A site made of helix flanks, a proline-bearing loop and a neighbouring strand poses a mixed chemical problem. Small nonpolar patches lie among carboxylates, polar side chains and exposed backbone, and a binder must cover the former while replacing the hydrogen bonds that the latter make with water. Here the site belongs to a YdhG-like domain-containing protein from Bacteroidota, and the binder is an antibody Fv.

Target sequence: MSEAAVTAYFAQLDHPLKDAAEQLRDFILSANPLISEQIKWNSPAFYFTGEVKNADPKAYKGDLVVFHLRRKDEVLLIFPNGAQINDPTGLLGGKFTDTRKSISFTSLEQVIANEEALSTVMNLLVEWVEADN

Starting Fv: VH: EVQLVESGGGLVQPGGSLRLSCEASEITISKYLMNWVRQAPGKGLEWVSIIFLDGNINYADSVKGRFTISRDNSKNTMYLQMNSLRAEDTAVYYCARLRGGQELDFWGQGTLVTVSS VL: QSVLTQPPSVSAAPGQKVTISCSGSSSNIRRPYISWYQQLPGTAPKLLIYDNNKRASGIPDRFSGSKSGTSATLGITGLQTGDEADYYCGTWRGRRRDVVFGGGTKLTVL

Predicted structure:
């Protein structure tokens, strides 16, 4: 079960911002019931559970957000298609030459303060995936 | 208009089994997050189970290991197989659709399950 | 033992207004998506309010919802005898992958 794999990942995680990462997991799953979790790219990843029709596999349209936990001073969220939505929150950032966007969190307090904004981003991504079908 | 019609309820002894059906019309059931919700007589609503779009499943702790949700897309029907029934399983069982905005927007009329000696 | 707490009953006269509260822990009620359901006697529940404050199709504007902090509120103005029902709040729990309901509030219109 994909939930068990993600739970095991977090149980073994040695990261100074582990509590922030776990809070992000909860917020992302709570944003929309159509979002589920798995381990992909050796990291927690969150995907659209519905059918993704006419999708170029190289576009990763069903992959909503992926954790990037390599650096110890941040929890980085990578959004493979973040550039495809009009983000009213201002959270999506990063310098990319393709459709990716990112959000860097450096504290649990920052994560908590941005719960509603993150939920808005996740729901816009779900709407974008659904509209392309 | 969307309709969800439950069937298969009835009187059963403790330890027995029943299979509930929820037949949908005007929607393709596999495109939606379908749930079972129950209500014991005089009590509140209790969520029972969900089947996700990708076929993943979750259950309330009170029914885990005894109940099995399933879906037959060719019949546009969701099922709840209830085994090892107990008196506390006595309830009206509803099927309901959960939308992405986290709302149960359509409910069936329910089917009564009575577990009694 | 409900994760979402509602008063067991409220009452008011026809034409008046009433509010019904729904309170939970910070992690449960901070979500932007609280829904409200009406259950008339002997019938299935019906969606009234979703996404905290949006009315379902066909629901009159005398029904309203709001959320403040860890508390959500259903407001009903211009009470009618037909509003006498049980009212439930509900929400999706992402980590648990389930729906949770409040214990319900019986509205009596005197």
């Amino acid at each position: 079960m994909s939930e068990a794999a993600v739970t095991a990942y977090f149980a073994q995680l040695d990261h100074p911002l582990k509590d922030a990462a776990e809070q992000l997991r909860d917020f992302i799953l709570s944003a929309n019931p159509l979002i589920s979790e798995q381990i992909k790219w050796n990291s927690p990843a969150f995907y659209f559970t519905g059918e993704v029709k006419n999708a170029d596999p190289k576009a990763y349209k069903g992959d909503l957000v992926v954790f990037h936990l390599r650096r110890k001073d941040e929890v980085l969220l990578i959004f493979p298609n973040g550039a495809q939505i009009n983000d009213p929150t201002g959270l999506l950032g990063g310098k990319f030459t393709d459709t990716r966007k990112s959000i860097s969190f450096t504290s649990l307090e920052q994560v908590i303060a941005n719960e509603e904004a993150l939920s808005t981003v996740m729901n816009l991504l779900v709407e974008w995936v659904e509209a392309d079908n | 208009e969307v309709q969800l019609v439950e069937s298969g309820g009835g009187l059963v002894q403790p330890g027995g089994s029943l299979r509930l059906s929820c037949e949908a019309s005007e929607i393709t059931i596999s495109k939606y997050l379908m749930n079972w919700v129950r209500q014991a007589p005089g009590k509140g609503l209790e969520w029972v189970s969900i089947i996700f779009l990708d076929g993943n499943i979750n259950y309330a702790d009170s029914v885990k290991g005894r109940f099995t949700i399933s879906r037959d897309n060719s019949k546009n029907t969701m099922y709840l197989q209830m085994n090892s029934l107990r008196a506390e399983d006595t309830a009206v069982y509803y099927c309901a659709r959960l939308r992405g905005g986290q709302e149960l927007d359509f409910w069936g009329q329910g089917t009564l399950v009575t577990v009694s000696s | 033992q409900s994760v979402l707490t509602q008063p067991p009953s409220v009452s008011a006269a026809p034409g008046q207004k009433v509010t019904i509260s729904c309170s939970g822990s910070s992690s449960n009620i901070r979500r932007p998506y609280i829904s409200w359901y009406q259950q008339l006697p002997g019938t299935a529940p019906k969606l009234l309010i979703y996404d905290n404050n949006k009315r379902a199709s066909g629901i009159p504007d005398r029904f309203s919802g709001s959320k403040s902090g860890t508390s959500a509120t259903l407001g009903i103005t211009g009470l009618q005898t037909g509003d006498e029902a049980d009212y439930y709040c509900g929400t999706w729990r992402g980590r648990r992958r389930d729906v949770v309901f409040g214990g319900g509030t019986k509205l009596t219109v005197l």

All structures and binding effects come from computational prediction, and none is measured. Antibody residues are marked HC (heavy chain) or LC (light chain) and numbered sequentially along each chain; unmarked residues belong to the target. Each step is compared with the baseline, the best design up to that point.

## Step 1: HC 54 and LC 30

HC D54H/LC R30Y is predicted to be strongly deleterious. In the baseline, HC D54 in CDR-H2 hydrogen-bonds to Y47, while LC R30 in CDR-L1 lies against F27 and forms a salt bridge with E115. The changes remove both charges, but the variant cannot be placed reliably, so their separate effects are unknown. The starting design stands.

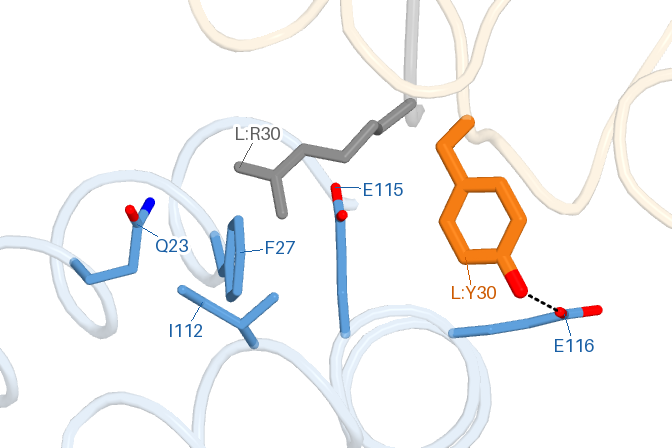
LC R30Y, with the old side chain in gray, the new one in orange, and target residues including F27 and E115 in blue. Throughout, dashed lines are the polar contacts of just the one model drawn; the text counts only contacts that most of the models share.

## Step 2: LC 30 and 94

LC R30S/G94P is also predicted to be strongly deleterious and is discarded. No dependable binding mode emerges. Serine cannot reproduce the salt bridge to E115, and proline restricts the CDR-L3 backbone just where LC G94 hydrogen-bonds to S30. Either could be responsible.

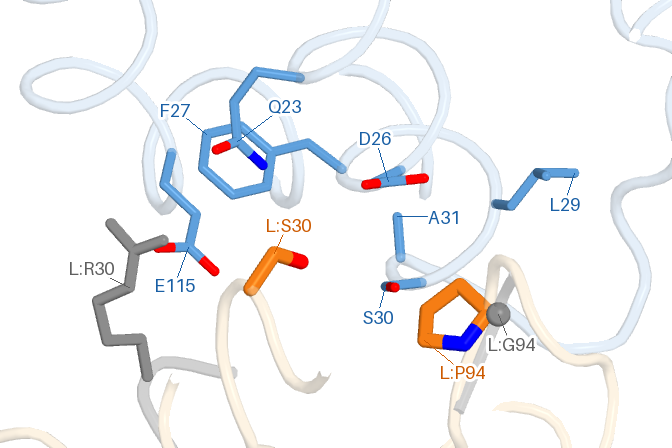
LC R30S/G94P, superimposed on the earlier pose, near target F27, S30 and E115.

## Step 3: LC 92 and 95

For LC W92F/R95H, the predicted effect is strongly deleterious, and the baseline holds. LC W92 rests on P33 and hydrogen-bonds to the L29 backbone; phenylalanine remains aromatic but lacks the indole NH donor. LC R95 touches the like-charged R25, so histidine might ease repulsion, but the variant's geometry is too uncertain to tell.

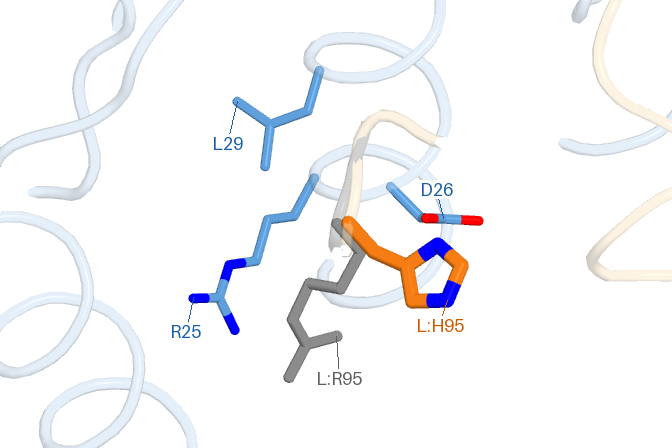
LC R95H beside target R25, D26 and L29.

## Step 4: LC 29 and 31

LC I29G/R31A is predicted to be beneficial and becomes the baseline. LC R31 gives up its contact with S30, and LC position 29 has no persistent partner before or after. The contacts do not explain the gain, although smaller side chains may let CDR-L1 settle more easily.

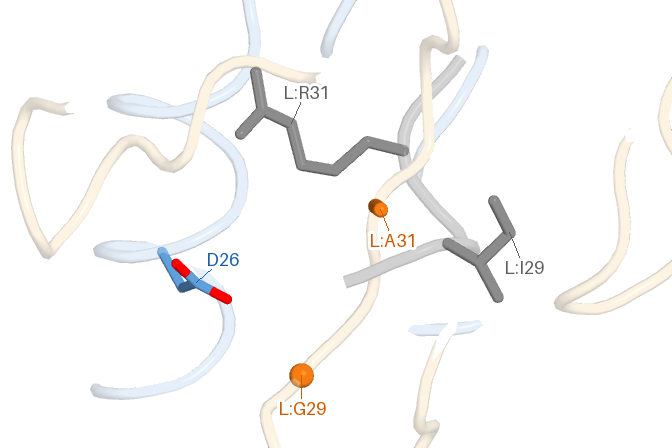
LC I29G/R31A near target D26, with the old binder superimposed on the new pose.

## Step 5: HC 53 and LC 92

Combining HC L53T/LC W92L is predicted to be strongly deleterious, and neither change is kept. HC L53 covers L34, T49 and G50, while LC W92 spans S30 and P33 and bonds to the L29 backbone. Both replacements offer less nonpolar surface, and the leucine side chain cannot hydrogen-bond. These are plausible costs, though no reliable complex is available to confirm them.

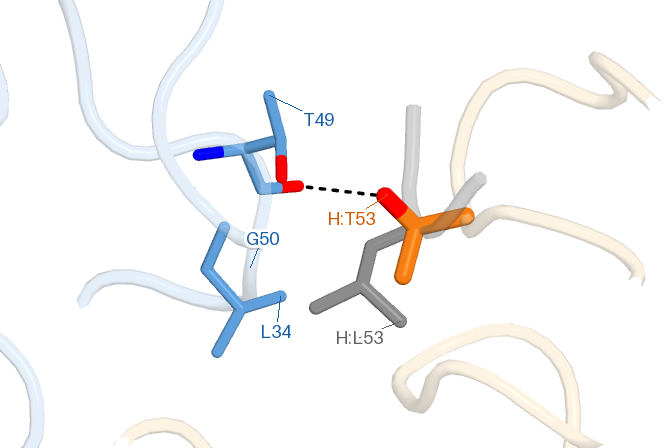
HC L53T with target L34, T49 and G50.

## Step 6: HC 33 and LC 33

A beneficial effect is predicted for HC L33M/LC Y33R, and both changes are adopted. Methionine in CDR-H1 preserves the hydrophobic contact with P33 and L34. Arginine in CDR-L1 retains tyrosine's hydrogen bond to S119 without lying against that residue. Its charge may suit a helix bearing E115 and E116, but the contributions of the two changes are not separated.

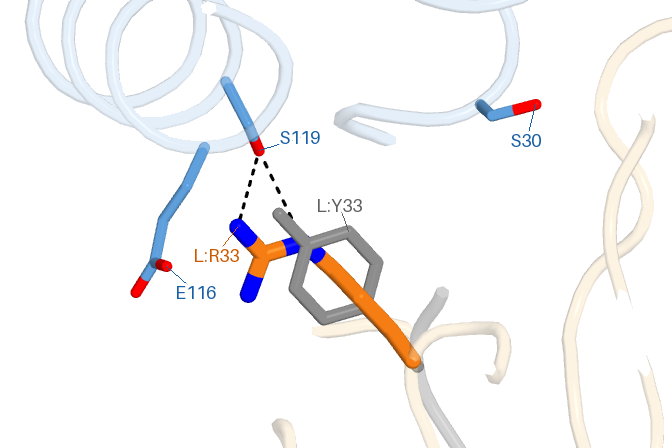
LC Y33R among target S30, E116 and S119.

## Step 7: HC 32 and 102

HC Y32N/Q102G is predicted to be beneficial and carries forward. HC position 32 makes no lasting contact in either form. In CDR-H3, glycine surrenders glutamine's hydrogen bonds to the S30 and A31 backbone and only grazes P33. However, LC R33 now bonds to the A31 backbone, and the LC G94 backbone regains its bond to S30. Removing the glutamine may give the light chain access to this segment.

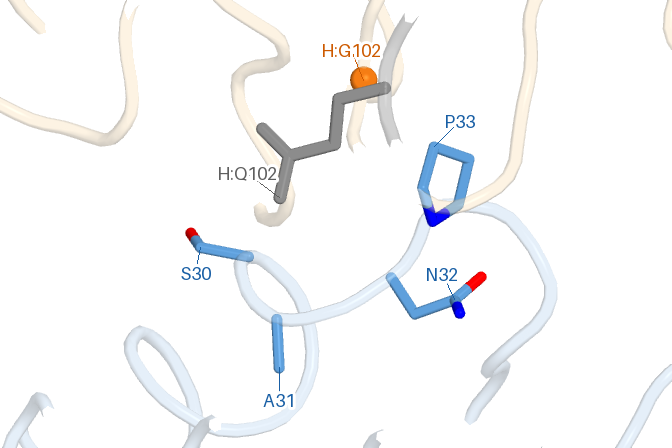
HC Q102G alongside target S30, A31, N32 and P33.

## Step 8: HC 28 and 33

The prediction for HC T28I/M33L is essentially neutral, leaving the baseline unchanged. HC position 28 stays out of steady contact, and leucine covers P33 and L34 as methionine does. This apparent interchangeability suggests, without proving, that LC Y33R matters more in step 6.

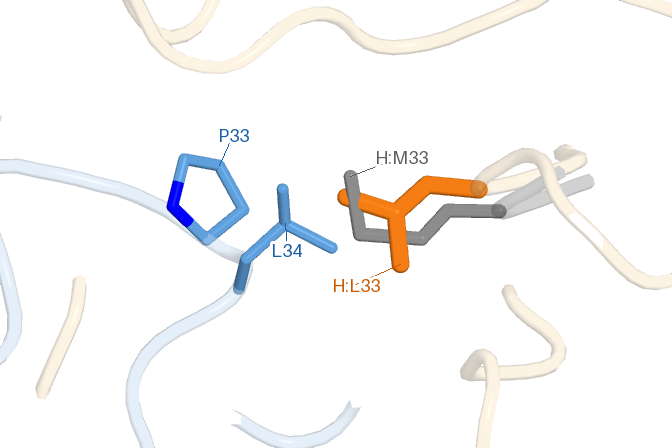
HC M33L against target P33 and L34.

## Step 9: LC 94 and 95

LC G94T/R95Y is predicted to be strongly deleterious and is dropped. Locally the contacts look reasonable: threonine touches L29 and hydrogen-bonds to S30, while tyrosine keeps D26 and L29 and removes the like charge near R25. Yet LC W92 loses its L29 backbone bond and S30 contact, and HC G100 loses its backbone bond to N32. A reshaped CDR-L3 may thus disturb more valuable interactions elsewhere.

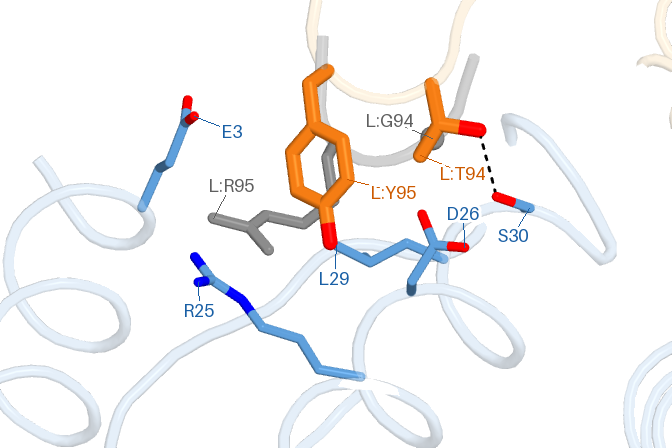
LC G94T/R95Y near target R25, D26, L29 and S30.

## Step 10: HC 52 and 98

With HC F52Y/L98V, the predicted effect is deleterious, and the baseline remains. Tyrosine engages P33 more fully than phenylalanine, but the shorter valine no longer reaches it. The Fv shifts, gaining hydrogen bonds from HC D54 to S36 and LC N28 to E115 while losing that from LC W92 to L29. The new contacts apparently fail to compensate.

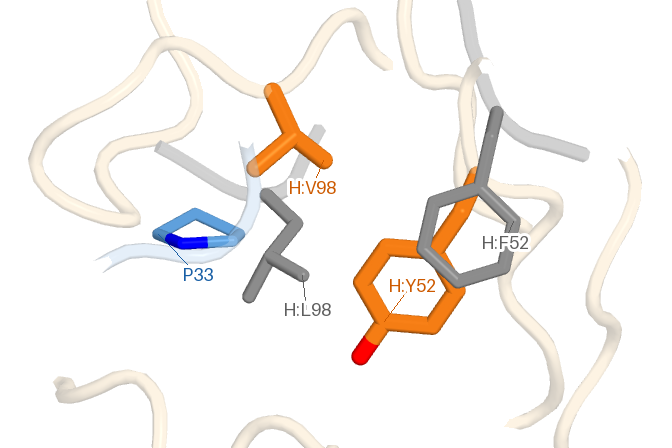
HC F52Y/L98V around target P33.

## Step 11: LC 30 and 94

LC R30W/G94M is predicted to be strongly deleterious and is set aside. In this baseline LC R30 only brushes I112 and E115, so a lost salt bridge is an unlikely explanation. Tryptophan's bulk, or a side chain where LC G94 bonds to S30, may interfere, but the modelled complex is too uncertain to decide.

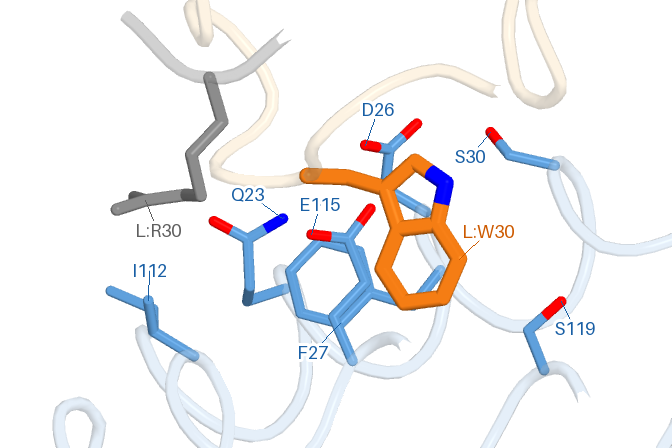
LC R30W, superimposed on the earlier pose, near target F27, I112 and E115.

## Step 12: HC 104 and LC 32

HC L104F/LC P32A, predicted to be beneficial, gives a new baseline. Neither position steadily touches the target before or after, so the effect is probably indirect, through loop support or flexibility. HC D54 recovers its Y47 hydrogen bond and T49 contact, and the LC A31 backbone bonds to E115. Meanwhile LC R95 ceases to rest on R25 and L29.

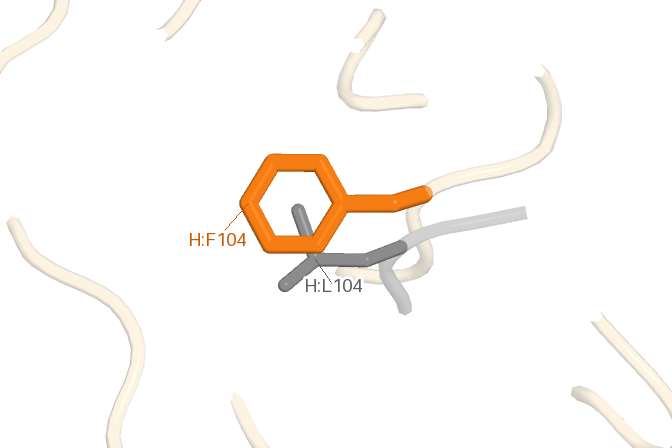
HC L104F, with no target residue close enough to be shown.

## Step 13: HC 54 and LC 29

A strongly deleterious effect is predicted for HC D54F/LC G29K, which is not retained. Phenylalanine still meets T49 but loses the hydrogen bond to Y47, and neighbouring HC L53 leaves L34. Lysine gains a salt bridge with D26 and contact with F27, so a new ion pair alone is a poor guide to the outcome.

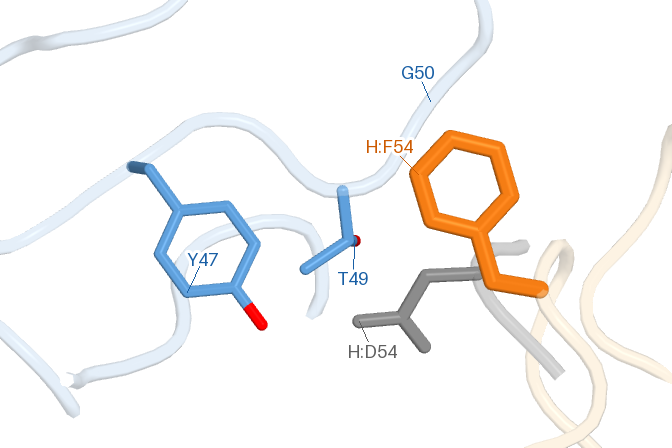
HC D54F beside target Y47, T49 and G50.

## Step 14: HC 100 and LC 92

HC G100L/LC W92Q is predicted to be strongly deleterious, so the baseline stands. No trustworthy arrangement is found. Leucine may crowd the approach of the CDR-H3 backbone to N32, while glutamine, although a hydrogen-bond donor, lacks the broad ring that covers S30 and P33.

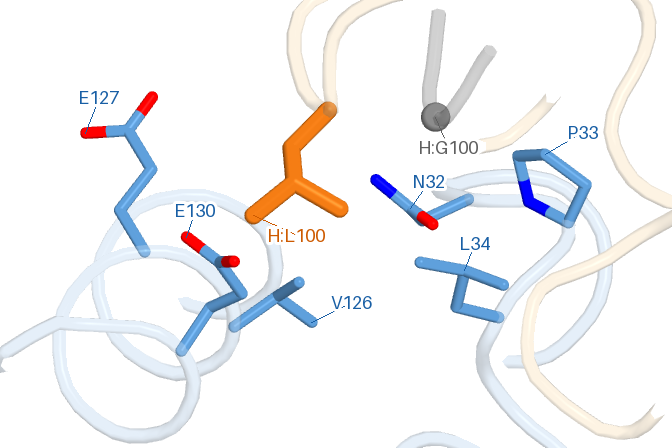
HC G100L near target N32, P33, L34 and E130.

## Step 15: HC 54 and 100

The double histidine change HC D54H/G100H is predicted to be strongly deleterious and is rejected. HC H54 bonds to the T49 backbone instead of Y47. HC H100 touches N32 and L34 and bonds to E130, but forfeits the backbone bond to N32. Despite added CDR-L3 contacts, HC L53 loses L34 and G50, suggesting that the new interactions come at the expense of the existing fit.

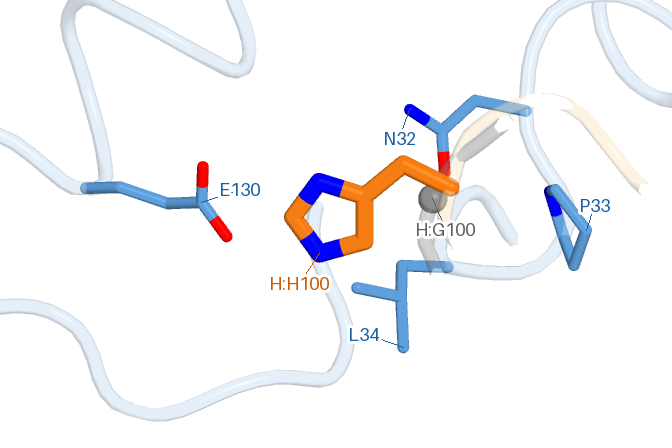
HC G100H with target N32, P33, L34 and E130.

## Step 16: HC 100 and LC 92

For HC G100S/LC W92L, the prediction is again strongly deleterious, and neither change is adopted. Serine preserves the backbone bond to N32 and adds contact with L34. Leucine keeps P33 but loses S30 and the L29 backbone bond, while the links from HC L53 to G50 and HC D54 to Y47 also disappear. The missing indole is a likely cause, although serine is not tested alone.

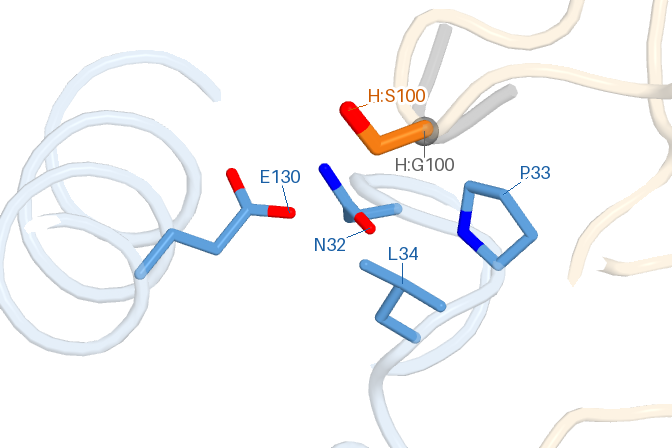
HC G100S next to target N32, P33, L34 and E130.

## The resulting interface

The best design is the baseline from step 12, predicted to be far better than the start, with a confidently modelled interface. It carries HC Y32N/L33M/Q102G/L104F and LC I29G/R31A/P32A/Y33R.

Final Fv: VH: EVQLVESGGGLVQPGGSLRLSCEASEITISKNMMNWVRQAPGKGLEWVSIIFLDGNINYADSVKGRFTISRDNSKNTMYLQMNSLRAEDTAVYYCARLRGGGEFDFWGQGTLVTVSS VL: QSVLTQPPSVSAAPGQKVTISCSGSSSNGRAARISWYQQLPGTAPKLLIYDNNKRASGIPDRFSGSKSGTSATLGITGLQTGDEADYYCGTWRGRRRDVVFGGGTKLTVL

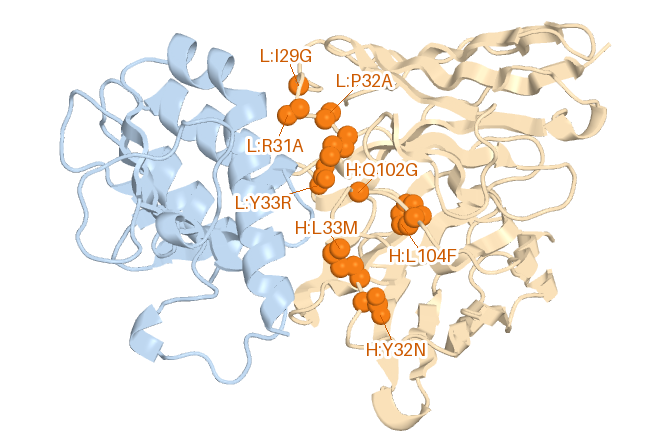
The final complex, with the target in pale blue, the binder in pale orange, and side chains that differ from the start as orange spheres.

The predictions favor a nonpolar cover over target P33 and L34, bordered by hydrogen bonds that often involve backbone. The cover comprises methionine or leucine at HC 33, leucines at HC 53 and HC 98, and tryptophan at LC 92, which also bonds to the L29 backbone. Around it, they favor aspartate at HC 54 for Y47, glycine at HC 100 for the backbone bond to N32, and arginine at LC 33 for the A31 backbone and N123. Small residues at HC 102 and LC 29, 31 and 32 accompany the predicted gains, with arginine retained at LC 30.

The predictions disfavor replacing LC W92 or LC R30, enlarging LC G94 or HC G100, shortening HC L53 or HC L98, and putting a ring in place of the HC D54 carboxylate. Because changes come in pairs, each single-position preference remains an inference. Overall, the predictions favor making room for the existing hydrogen bonds and nonpolar cover over adding side-chain contacts that displace them.